# Substitutions in a nanobody against FMN-dependent NADH:quinone oxidoreductase

## Target and site

The target was FMN-dependent NADH:quinone oxidoreductase from *Bradyrhizobium* sp., a flavoenzyme that uses NADH to reduce quinones. The binder was a nanobody. Structures and outcomes alike were computed; nothing here rests on a binding measurement.

Target sequence: MKLLHIDSSIAGVGSVTRELSAEIVALLKGADKSWNVIYRDLVAEPLSHLTGGYLAALQGAPADQAVQADVGAGLAVMEDFLAADVIVIGAPMYNFGVPSQLKAWIDRLAVPGKTFSYGEHGPVGLCKGKKVIVASARGGIFSAGSPLAALDHQENYLLSFFGFLGIAEISFVRAEGVALGPVVRAKAIAAAKEHAAKLAA

Starting binder sequence: QVQLQESGGGLVQPGGSLRLSCAASGFTVSATELRWYRQAPGEEREFVAFISGGDGSTNYADSVKGRFTISRDNGKNTLYLQMNSLKPEDTAVYFCVAALMPFIESWGQGTQVTVSS

Residues are numbered sequentially along each chain as shown. The site on the target combined helix residues (Leu55, Ala56, Leu58, Gln59, Phe164), strand residues (Phe116, Ser117, Tyr118, Pro123) and loop residues (Leu50, Gly60, Ala61, Ala110, Pro112, Gly113, Gly119, Glu120). Much of this surface was nonpolar, with polar side chains and exposed backbone between.

In the starting model, the binder's CDR1 met the target around Gln59, Pro112 and Tyr118. CDR2 reached Tyr118 through Phe50. CDR3 placed Met101 against Leu50 and Leu55, and Pro102 against Ala110, Phe116 and Phe164. Framework residues Phe47 and Asp62 lay near the target's Glu120.

## 1. p.Phe27Lys + p.Phe103Met

The mutant p.Phe27Lys + p.Phe103Met appeared to impair binding to the target, with a large predicted loss. The starting design remained the best design so far. Phe27, in CDR1, had rested on the target's Gln59, and Phe103, in CDR3, on Pro123. The mutant had no reliably modelled interface, so its new contacts could not be read. Replacing an aromatic side chain with a charged lysine may have contributed, but the two effects were not separated.

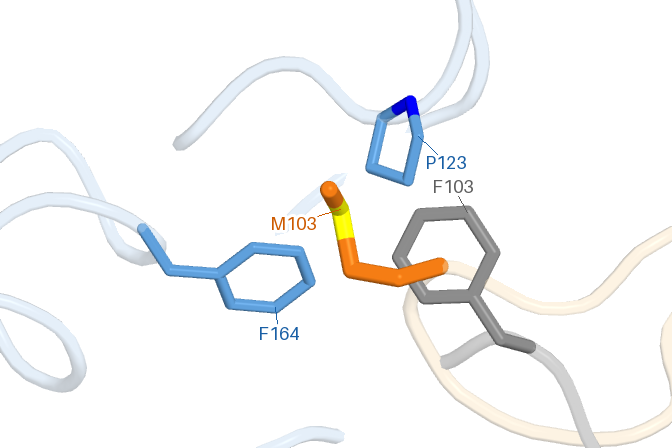
Close-up of p.Phe103Met with the target's Pro123 and Phe164; the old side chain is gray, the new one orange and the target's residues blue. Each close-up shows one of several predicted models, with close polar atoms joined by dashes; some don't hold up in repeat predictions, and the text doesn't count them.

## 2. p.Thr32Ser

Introduced into the binder, p.Thr32Ser gave a predicted affinity that was improved, and the substitution was carried forward. Residue 32 is in CDR1. Thr32 had made only slight contact with the target's Gln59, whereas Ser32 formed a hydrogen bond to it. The smaller serine, which keeps the hydroxyl group, probably suited this polar neighbor better.

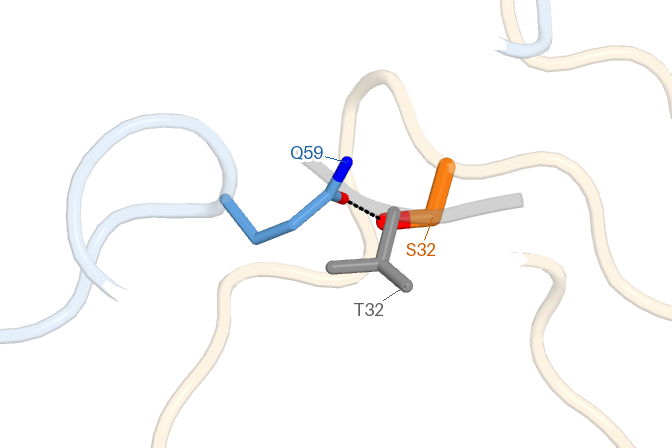
Close-up of p.Thr32Ser with the target's Gln59.

## 3. p.Leu100Gly

With p.Leu100Gly, predicted binding weakened, and the substitution was not kept. Leu100, in CDR3, had touched the target's Gln59 and Pro112 only lightly. The mutant's interface was not modelled with confidence, so no replacement contacts could be assigned. Glycine has no side chain to offer the target, which may explain the loss even though leucine's own contacts were slight.

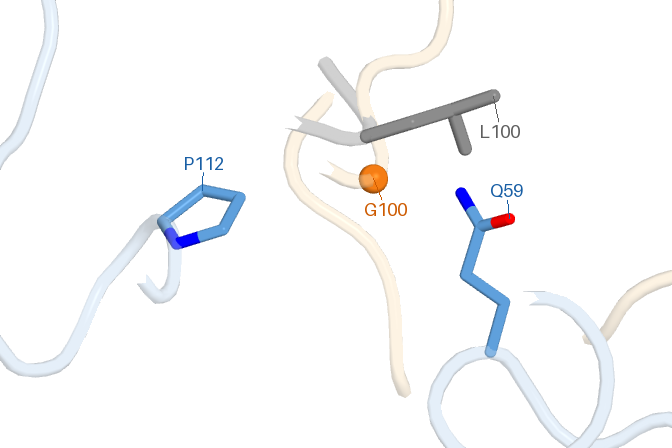
Close-up of p.Leu100Gly with the target's Gln59 and Pro112.

## 4. p.Phe50Val + p.Leu100Trp

The mutant p.Phe50Val + p.Leu100Trp appeared to improve binding to the target, with a large predicted gain. Both substitutions were carried forward. In CDR2, Phe50 had lain against the target's Tyr118; Val50 touched Ser117 and Tyr118 only lightly. In CDR3, Trp100 settled against Leu55 and Gln59, where Leu100 had made little contact. Ala99 gained a backbone hydrogen bond to Gln59, and Thr28 and Ala31 gained contacts with Gly60 and Gln59 respectively. Phe27 lost its firm contact with Gln59, Glu33 its contact with Gly113, and Ala99 its contact with Tyr118. Tryptophan's larger aromatic surface plausibly helped, but the share due to Val50 is unknown.

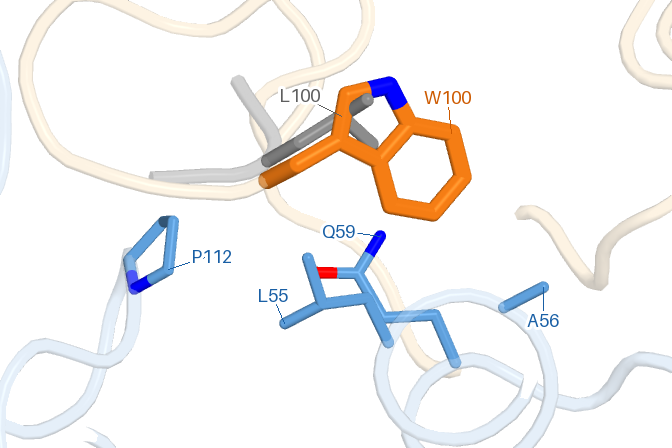
Close-up of p.Leu100Trp with the target's Leu55, Ala56, Gln59 and Pro112.

## 5. p.Phe27Asp + p.Phe103Trp

Introduced into the binder together, p.Phe27Asp + p.Phe103Trp gave a predicted affinity that was severely compromised. Neither was kept. Asp27, in CDR1, retained only a slight contact with the target's Gln59. Trp103, in CDR3, kept the backbone hydrogen bond to Tyr118 but exchanged side-chain contact with Tyr118 for contact with Phe164. Ser30 and Trp100 gained side-chain hydrogen bonds to the backbone of Leu58, and Phe47 gained contact with Tyr118. Against this, Thr28 lost its backbone hydrogen bond with Gln59 and its contact with Gly60, and Ala31 left Gln59. The lost CDR1 contacts may have outweighed the gains, though the pair leaves the cause open.

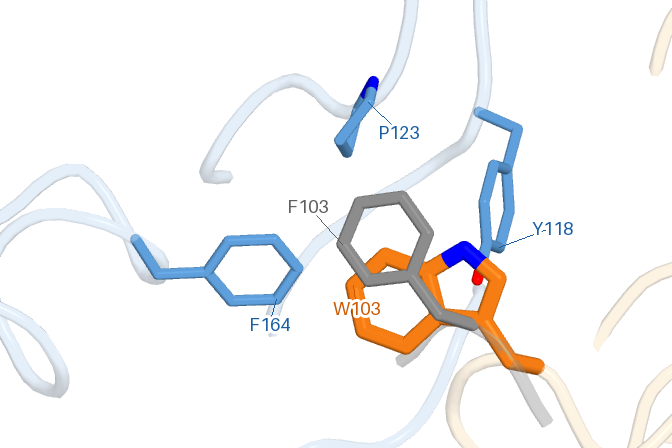
Close-up of p.Phe103Trp with the target's Tyr118, Pro123 and Phe164.

## 6. p.Pro102Val + p.Glu105Trp

With p.Pro102Val + p.Glu105Trp, predicted binding weakened greatly, and the best design so far was unchanged. Both positions are in CDR3. Pro102 had sat among the target's Ala110, Phe116 and Phe164, while Glu105 had brushed Tyr118. The mutant's binding arrangement was too uncertain to show what replaced these contacts. Exchanging a charged glutamate for a bulky tryptophan was a drastic change, but the contacts cannot say which substitution did the harm.

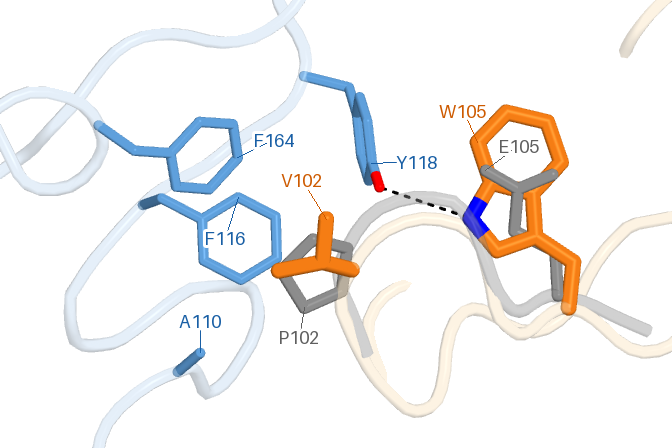
Close-up of p.Pro102Val and p.Glu105Trp with the target's Ala110, Phe116, Tyr118 and Phe164.

## 7. p.Phe27Ile + p.Phe103Met

The mutant p.Phe27Ile + p.Phe103Met appeared to impair binding to the target in the prediction, and neither substitution was kept. In CDR1, Phe27 had lightly touched the target's Gln59, Gly60 and Ala61; Ile27 reached only Gln59. In CDR3, Met103 still lay against Tyr118, but the backbone hydrogen bond from residue 103 was gone. Trp100 gained contact with Ala56. The missing hydrogen bond may have mattered, although the joint change does not isolate it.

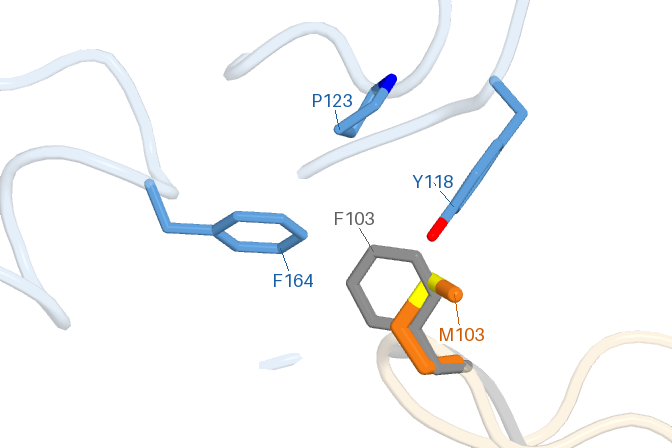
Close-up of p.Phe103Met with the target's Tyr118, Pro123 and Phe164.

## 8. p.Thr28Tyr + p.Glu33Asn

Introduced into the binder together, p.Thr28Tyr + p.Glu33Asn gave a predicted affinity that was severely compromised, and both were dropped. These are CDR1 positions. Tyr28 kept the backbone hydrogen bond with the target's Gln59 and the contact with Gly60. Glu33 had touched Pro112 and Ser117 and formed side-chain hydrogen bonds to Ser117 and the backbone of Gly113; Asn33 kept only the Pro112 contact. Phe103 gained contact with Pro123. The shorter, uncharged asparagine may have been unable to hold glutamate's hydrogen bonds, but a cost from Tyr28 cannot be excluded.

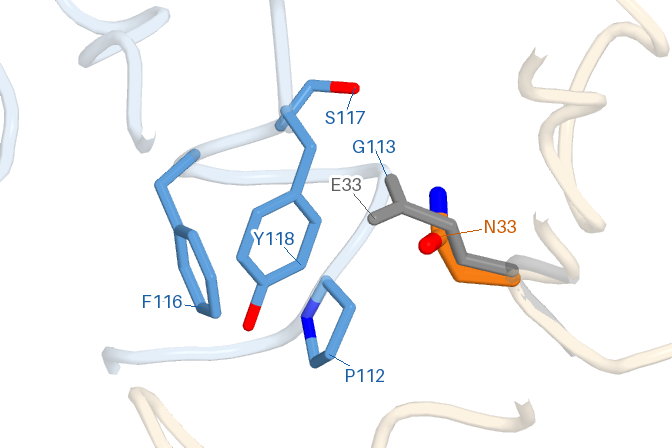
Close-up of p.Glu33Asn with the target's Pro112, Gly113, Phe116, Ser117 and Tyr118.

## 9. p.Phe27Trp + p.Trp100Phe

With p.Phe27Trp + p.Trp100Phe, predicted binding weakened, and the best design so far stood. In CDR1, Trp27 made fuller contact with the target's Gln59 than Phe27 had. In CDR3, Phe100 stayed against Gln59 but lost Leu55, and the neighboring Ala99 lost its backbone hydrogen bond to Gln59. Phenylalanine's smaller aromatic surface may have cost more than Trp27 returned, though the two were not tested apart.

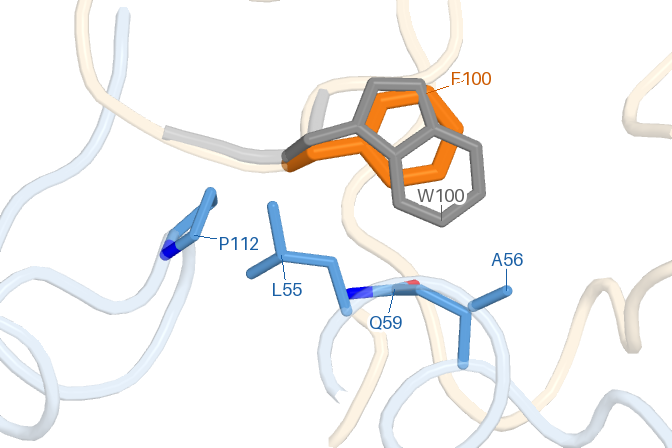
Close-up of p.Trp100Phe with the target's Leu55, Ala56, Gln59 and Pro112.

## 10. p.Arg35Tyr

The mutant p.Arg35Tyr appeared to improve binding to the target in the prediction, and the substitution was carried forward. Arg35, in CDR1, had lain against the target's Tyr118. Tyr35 kept that contact and added side-chain hydrogen bonds to Ser117 and to the backbone of Tyr118. Nearby, Glu33 exchanged contact with Ser117 for Gly113, while Phe47 and Phe103 gained contacts with Tyr118 and Pro123. An uncharged side chain that is both aromatic and polar plausibly matched this mixed surface better than arginine.

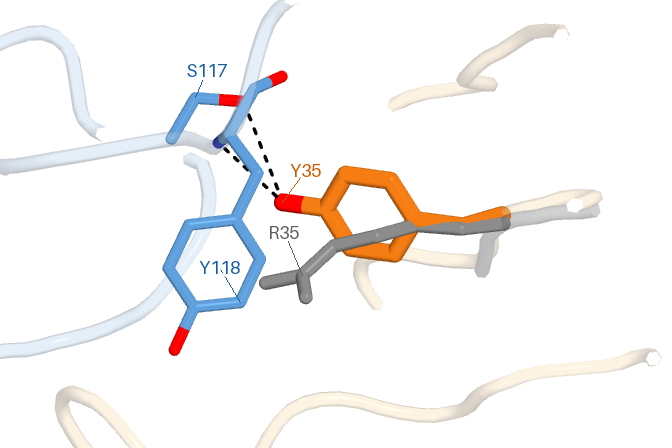
Close-up of p.Arg35Tyr with the target's Ser117 and Tyr118.

## 11. p.Pro102Leu

Introduced into the binder, p.Pro102Leu gave a predicted affinity that was severely compromised, and proline was retained. In CDR3, Leu102 kept contact with the target's Phe116 and Phe164 and gained Pro123, but lost Ala110. The adjacent Met101 also came into contact with the target's Asp107. Leucine is nonpolar like proline, and the modest exchange of contacts does not explain so large a loss.

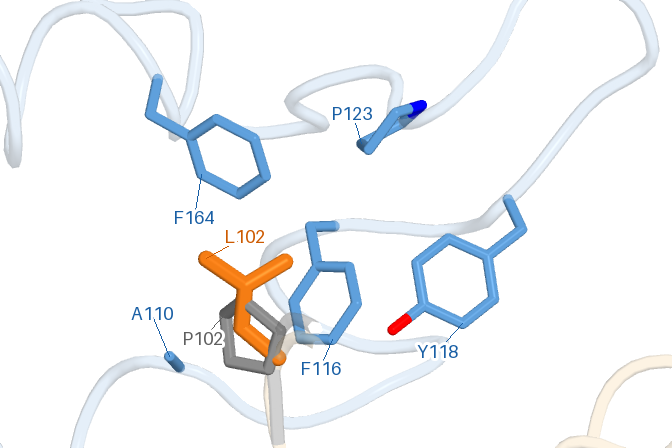
Close-up of p.Pro102Leu with the target's Ala110, Phe116, Tyr118, Pro123 and Phe164.

## 12. p.Phe103Tyr

With p.Phe103Tyr, predicted binding held steady, and phenylalanine was kept. In CDR3, both residues formed the backbone hydrogen bond to the target's Tyr118 and lay against Pro123; only Phe103 also met Phe164. Tyrosine retained the aromatic ring, which may be why the added hydroxyl and the lost contact made little difference.

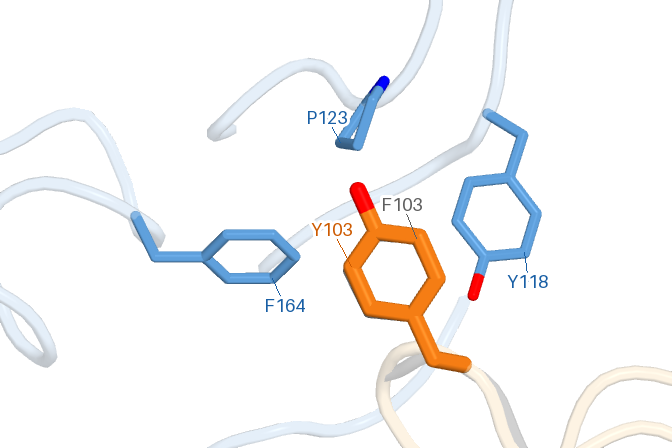
Close-up of p.Phe103Tyr with the target's Tyr118, Pro123 and Phe164.

## 13. p.Tyr35Leu + p.Pro102Arg

The mutant p.Tyr35Leu + p.Pro102Arg appeared to impair binding to the target, with a large predicted loss, and neither substitution was kept. In CDR1, Leu35 still touched the target's Tyr118 but lost both of tyrosine's hydrogen bonds. In CDR3, Arg102 kept Phe116 and Phe164 but lost Ala110. Ala99 gave up its backbone hydrogen bond to Gln59 for contact with Tyr118, Phe103 left Pro123, and Glu33 exchanged contact with Gly113 for a hydrogen bond to its backbone. Leucine cannot replace tyrosine's side-chain hydrogen bonds, and arginine brought charge to a nonpolar pocket; either may have contributed.

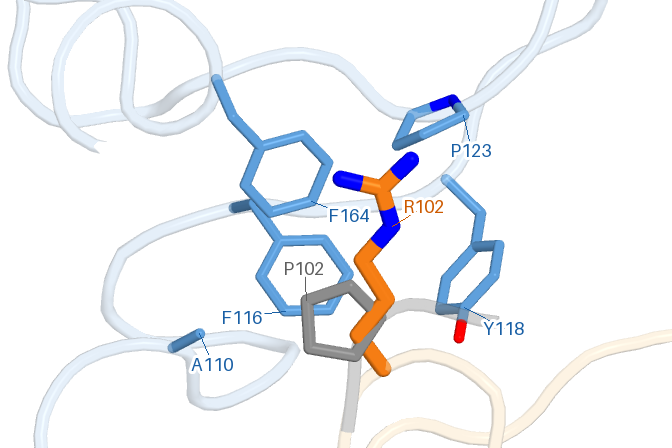
Close-up of p.Pro102Arg with the target's Ala110, Phe116, Tyr118, Pro123 and Phe164.

## 14. p.Phe27Tyr + p.Tyr35Phe

Introduced into the binder together, p.Phe27Tyr + p.Tyr35Phe gave a predicted affinity that was severely compromised, and both were dropped. Both positions are in CDR1. Phe27 had made slight contact with the target's Gln59 and Ala61, while Tyr35 had bonded to Ser117 and the backbone of Tyr118. The mutant's interface could not be modelled dependably. Phe35 lacks the hydroxyl needed for tyrosine's side-chain hydrogen bonds, a likely but unisolated part of the loss.

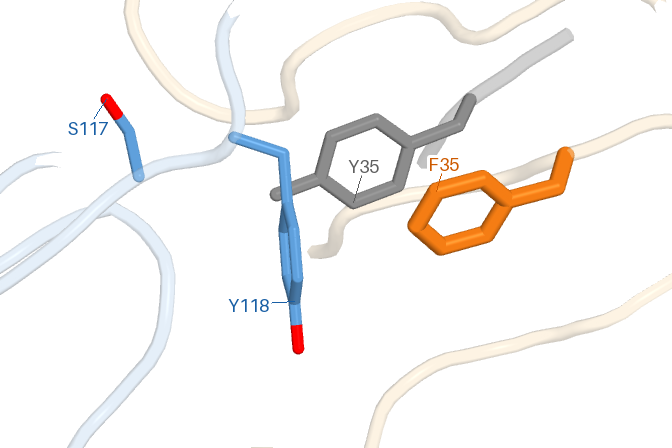
Close-up of p.Tyr35Phe with the target's Ser117 and Tyr118.

## 15. p.Tyr35Trp

With p.Tyr35Trp, predicted binding weakened, and tyrosine was retained in CDR1. Trp35 stayed against the target's Tyr118 and kept a side-chain hydrogen bond to its backbone, but lost the one to Ser117. Framework residue Phe47 also lost contact with Tyr118. The larger tryptophan probably fitted less well here, despite being aromatic.

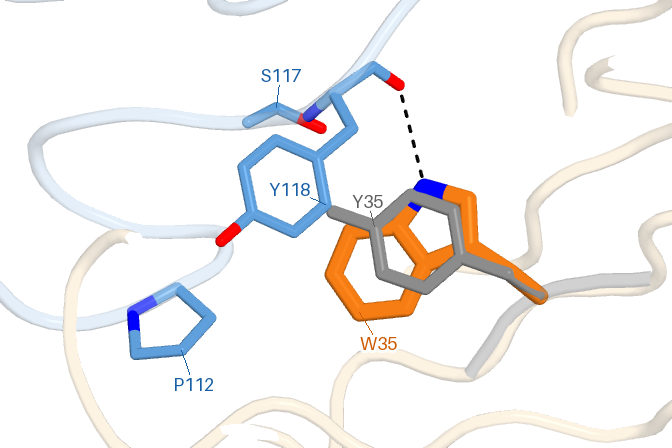
Close-up of p.Tyr35Trp with the target's Pro112, Ser117 and Tyr118.

## 16. p.Ala31Leu + p.Val50Phe

The mutant p.Ala31Leu + p.Val50Phe appeared to impair binding to the target, with a large predicted loss, and neither substitution was kept. Leu31, in CDR1, still lay against the target's Gln59, and Phe50, in CDR2, still touched Ser117 and Tyr118 lightly. Elsewhere, Glu33 lost its hydrogen bond to Ser117 and Phe103 its contact with Phe164. Added bulk at the two positions may have disturbed these neighbors, but the contacts do not show which substitution was responsible.

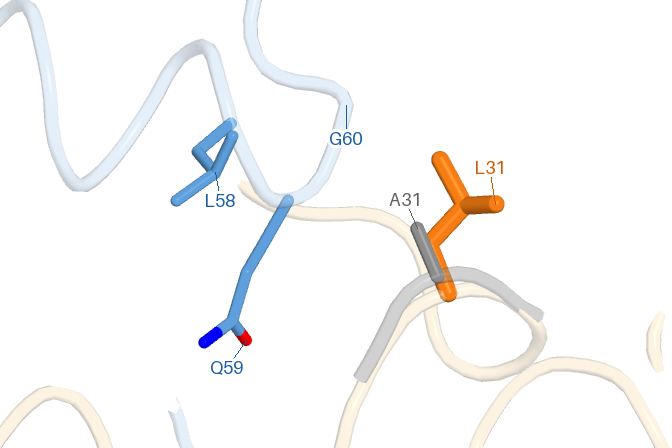
Close-up of p.Ala31Leu with the target's Leu58, Gln59 and Gly60.

## 17. p.Glu33Tyr

Introduced into the binder, p.Glu33Tyr gave a predicted affinity that was severely compromised, and glutamate was retained in CDR1. Tyr33 touched the target's Pro112, Gly113, Ser117 and Tyr118, and its side chain formed a hydrogen bond to the backbone of Tyr118. However, glutamate's bond to Ser117 disappeared, Tyr35 lost both of its hydrogen bonds, and Phe47 left Tyr118. Ala99 gained contact with Tyr118. The bulkier tyrosine probably displaced interactions already made by Tyr35.

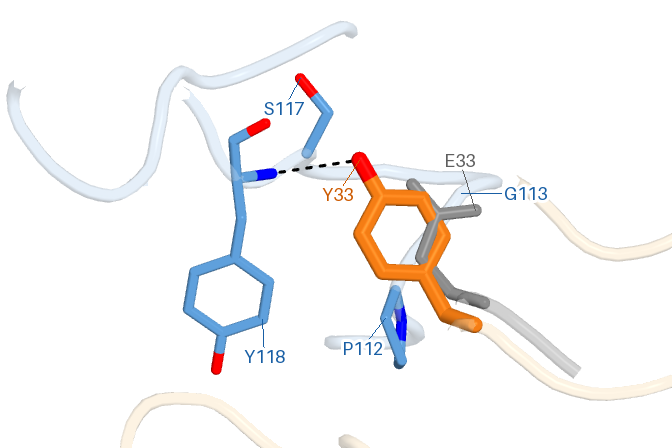
Close-up of p.Glu33Tyr with the target's Pro112, Gly113, Ser117 and Tyr118.

## Final design

The overall best was the mutant carrying p.Thr32Ser + p.Arg35Tyr + p.Phe50Val + p.Leu100Trp, predicted to bind far better than the starting design.

Final binder sequence: QVQLQESGGGLVQPGGSLRLSCAASGFTVSASELYWYRQAPGEEREFVAVISGGDGSTNYADSVKGRFTISRDNGKNTLYLQMNSLKPEDTAVYFCVAAWMPFIESWGQGTQVTVSS

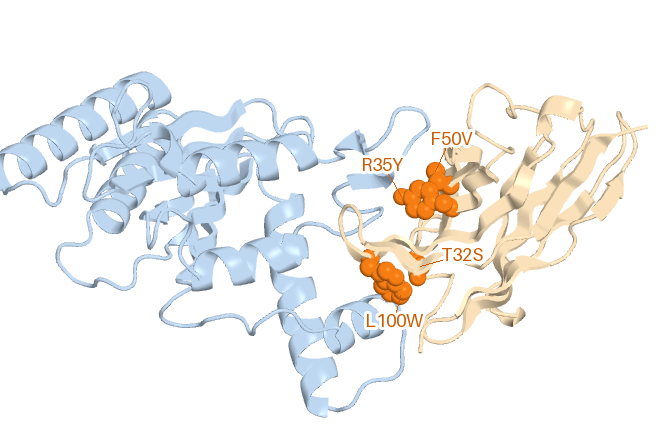
The whole final complex, with the target pale blue, the binder pale orange and the side chains that differ from the start shown as orange spheres.

## What this target wants from a binder

The predictions favored a CDR1 that pairs small polar groups with one well-placed aromatic residue. Serine at 32 suited the target's Gln59. Tyrosine at 35 served Ser117 and Tyr118 through both its ring and its hydrogen bonds; tryptophan was predicted to be weaker there, and leucine and phenylalanine appeared only in poor combinations. Glutamate at 33 was best left alone: tyrosine was predicted to be much worse, and asparagine failed in a pair.

In CDR3, the predictions favored a large aromatic side chain at 100, against Leu55 and Gln59. Glycine was worse, and both tryptophan's gain and phenylalanine's loss came in paired changes. Proline at 102 was favored beside Ala110, Phe116 and Phe164; leucine alone was costly, while valine and arginine were tested only in pairs. At 103, phenylalanine and tyrosine were predicted to be equivalent, so an aromatic ring is a sensible choice, though tryptophan's paired result leaves the size limit unclear.

Other lessons are less certain. No replacement for Phe27 accompanied a gain, but none was tested alone. Valine at 50 came with a large gain and its reversal with a large loss, each time beside another change. Asp62 formed a backbone hydrogen bond to the target's Glu120 while placing like charges close together, a possible weakness that remained untested. Overall, the predictions advise against adding charge to the nonpolar pocket around residue 102, or bulk that disturbs the hydrogen bonds to Ser117 and Tyr118.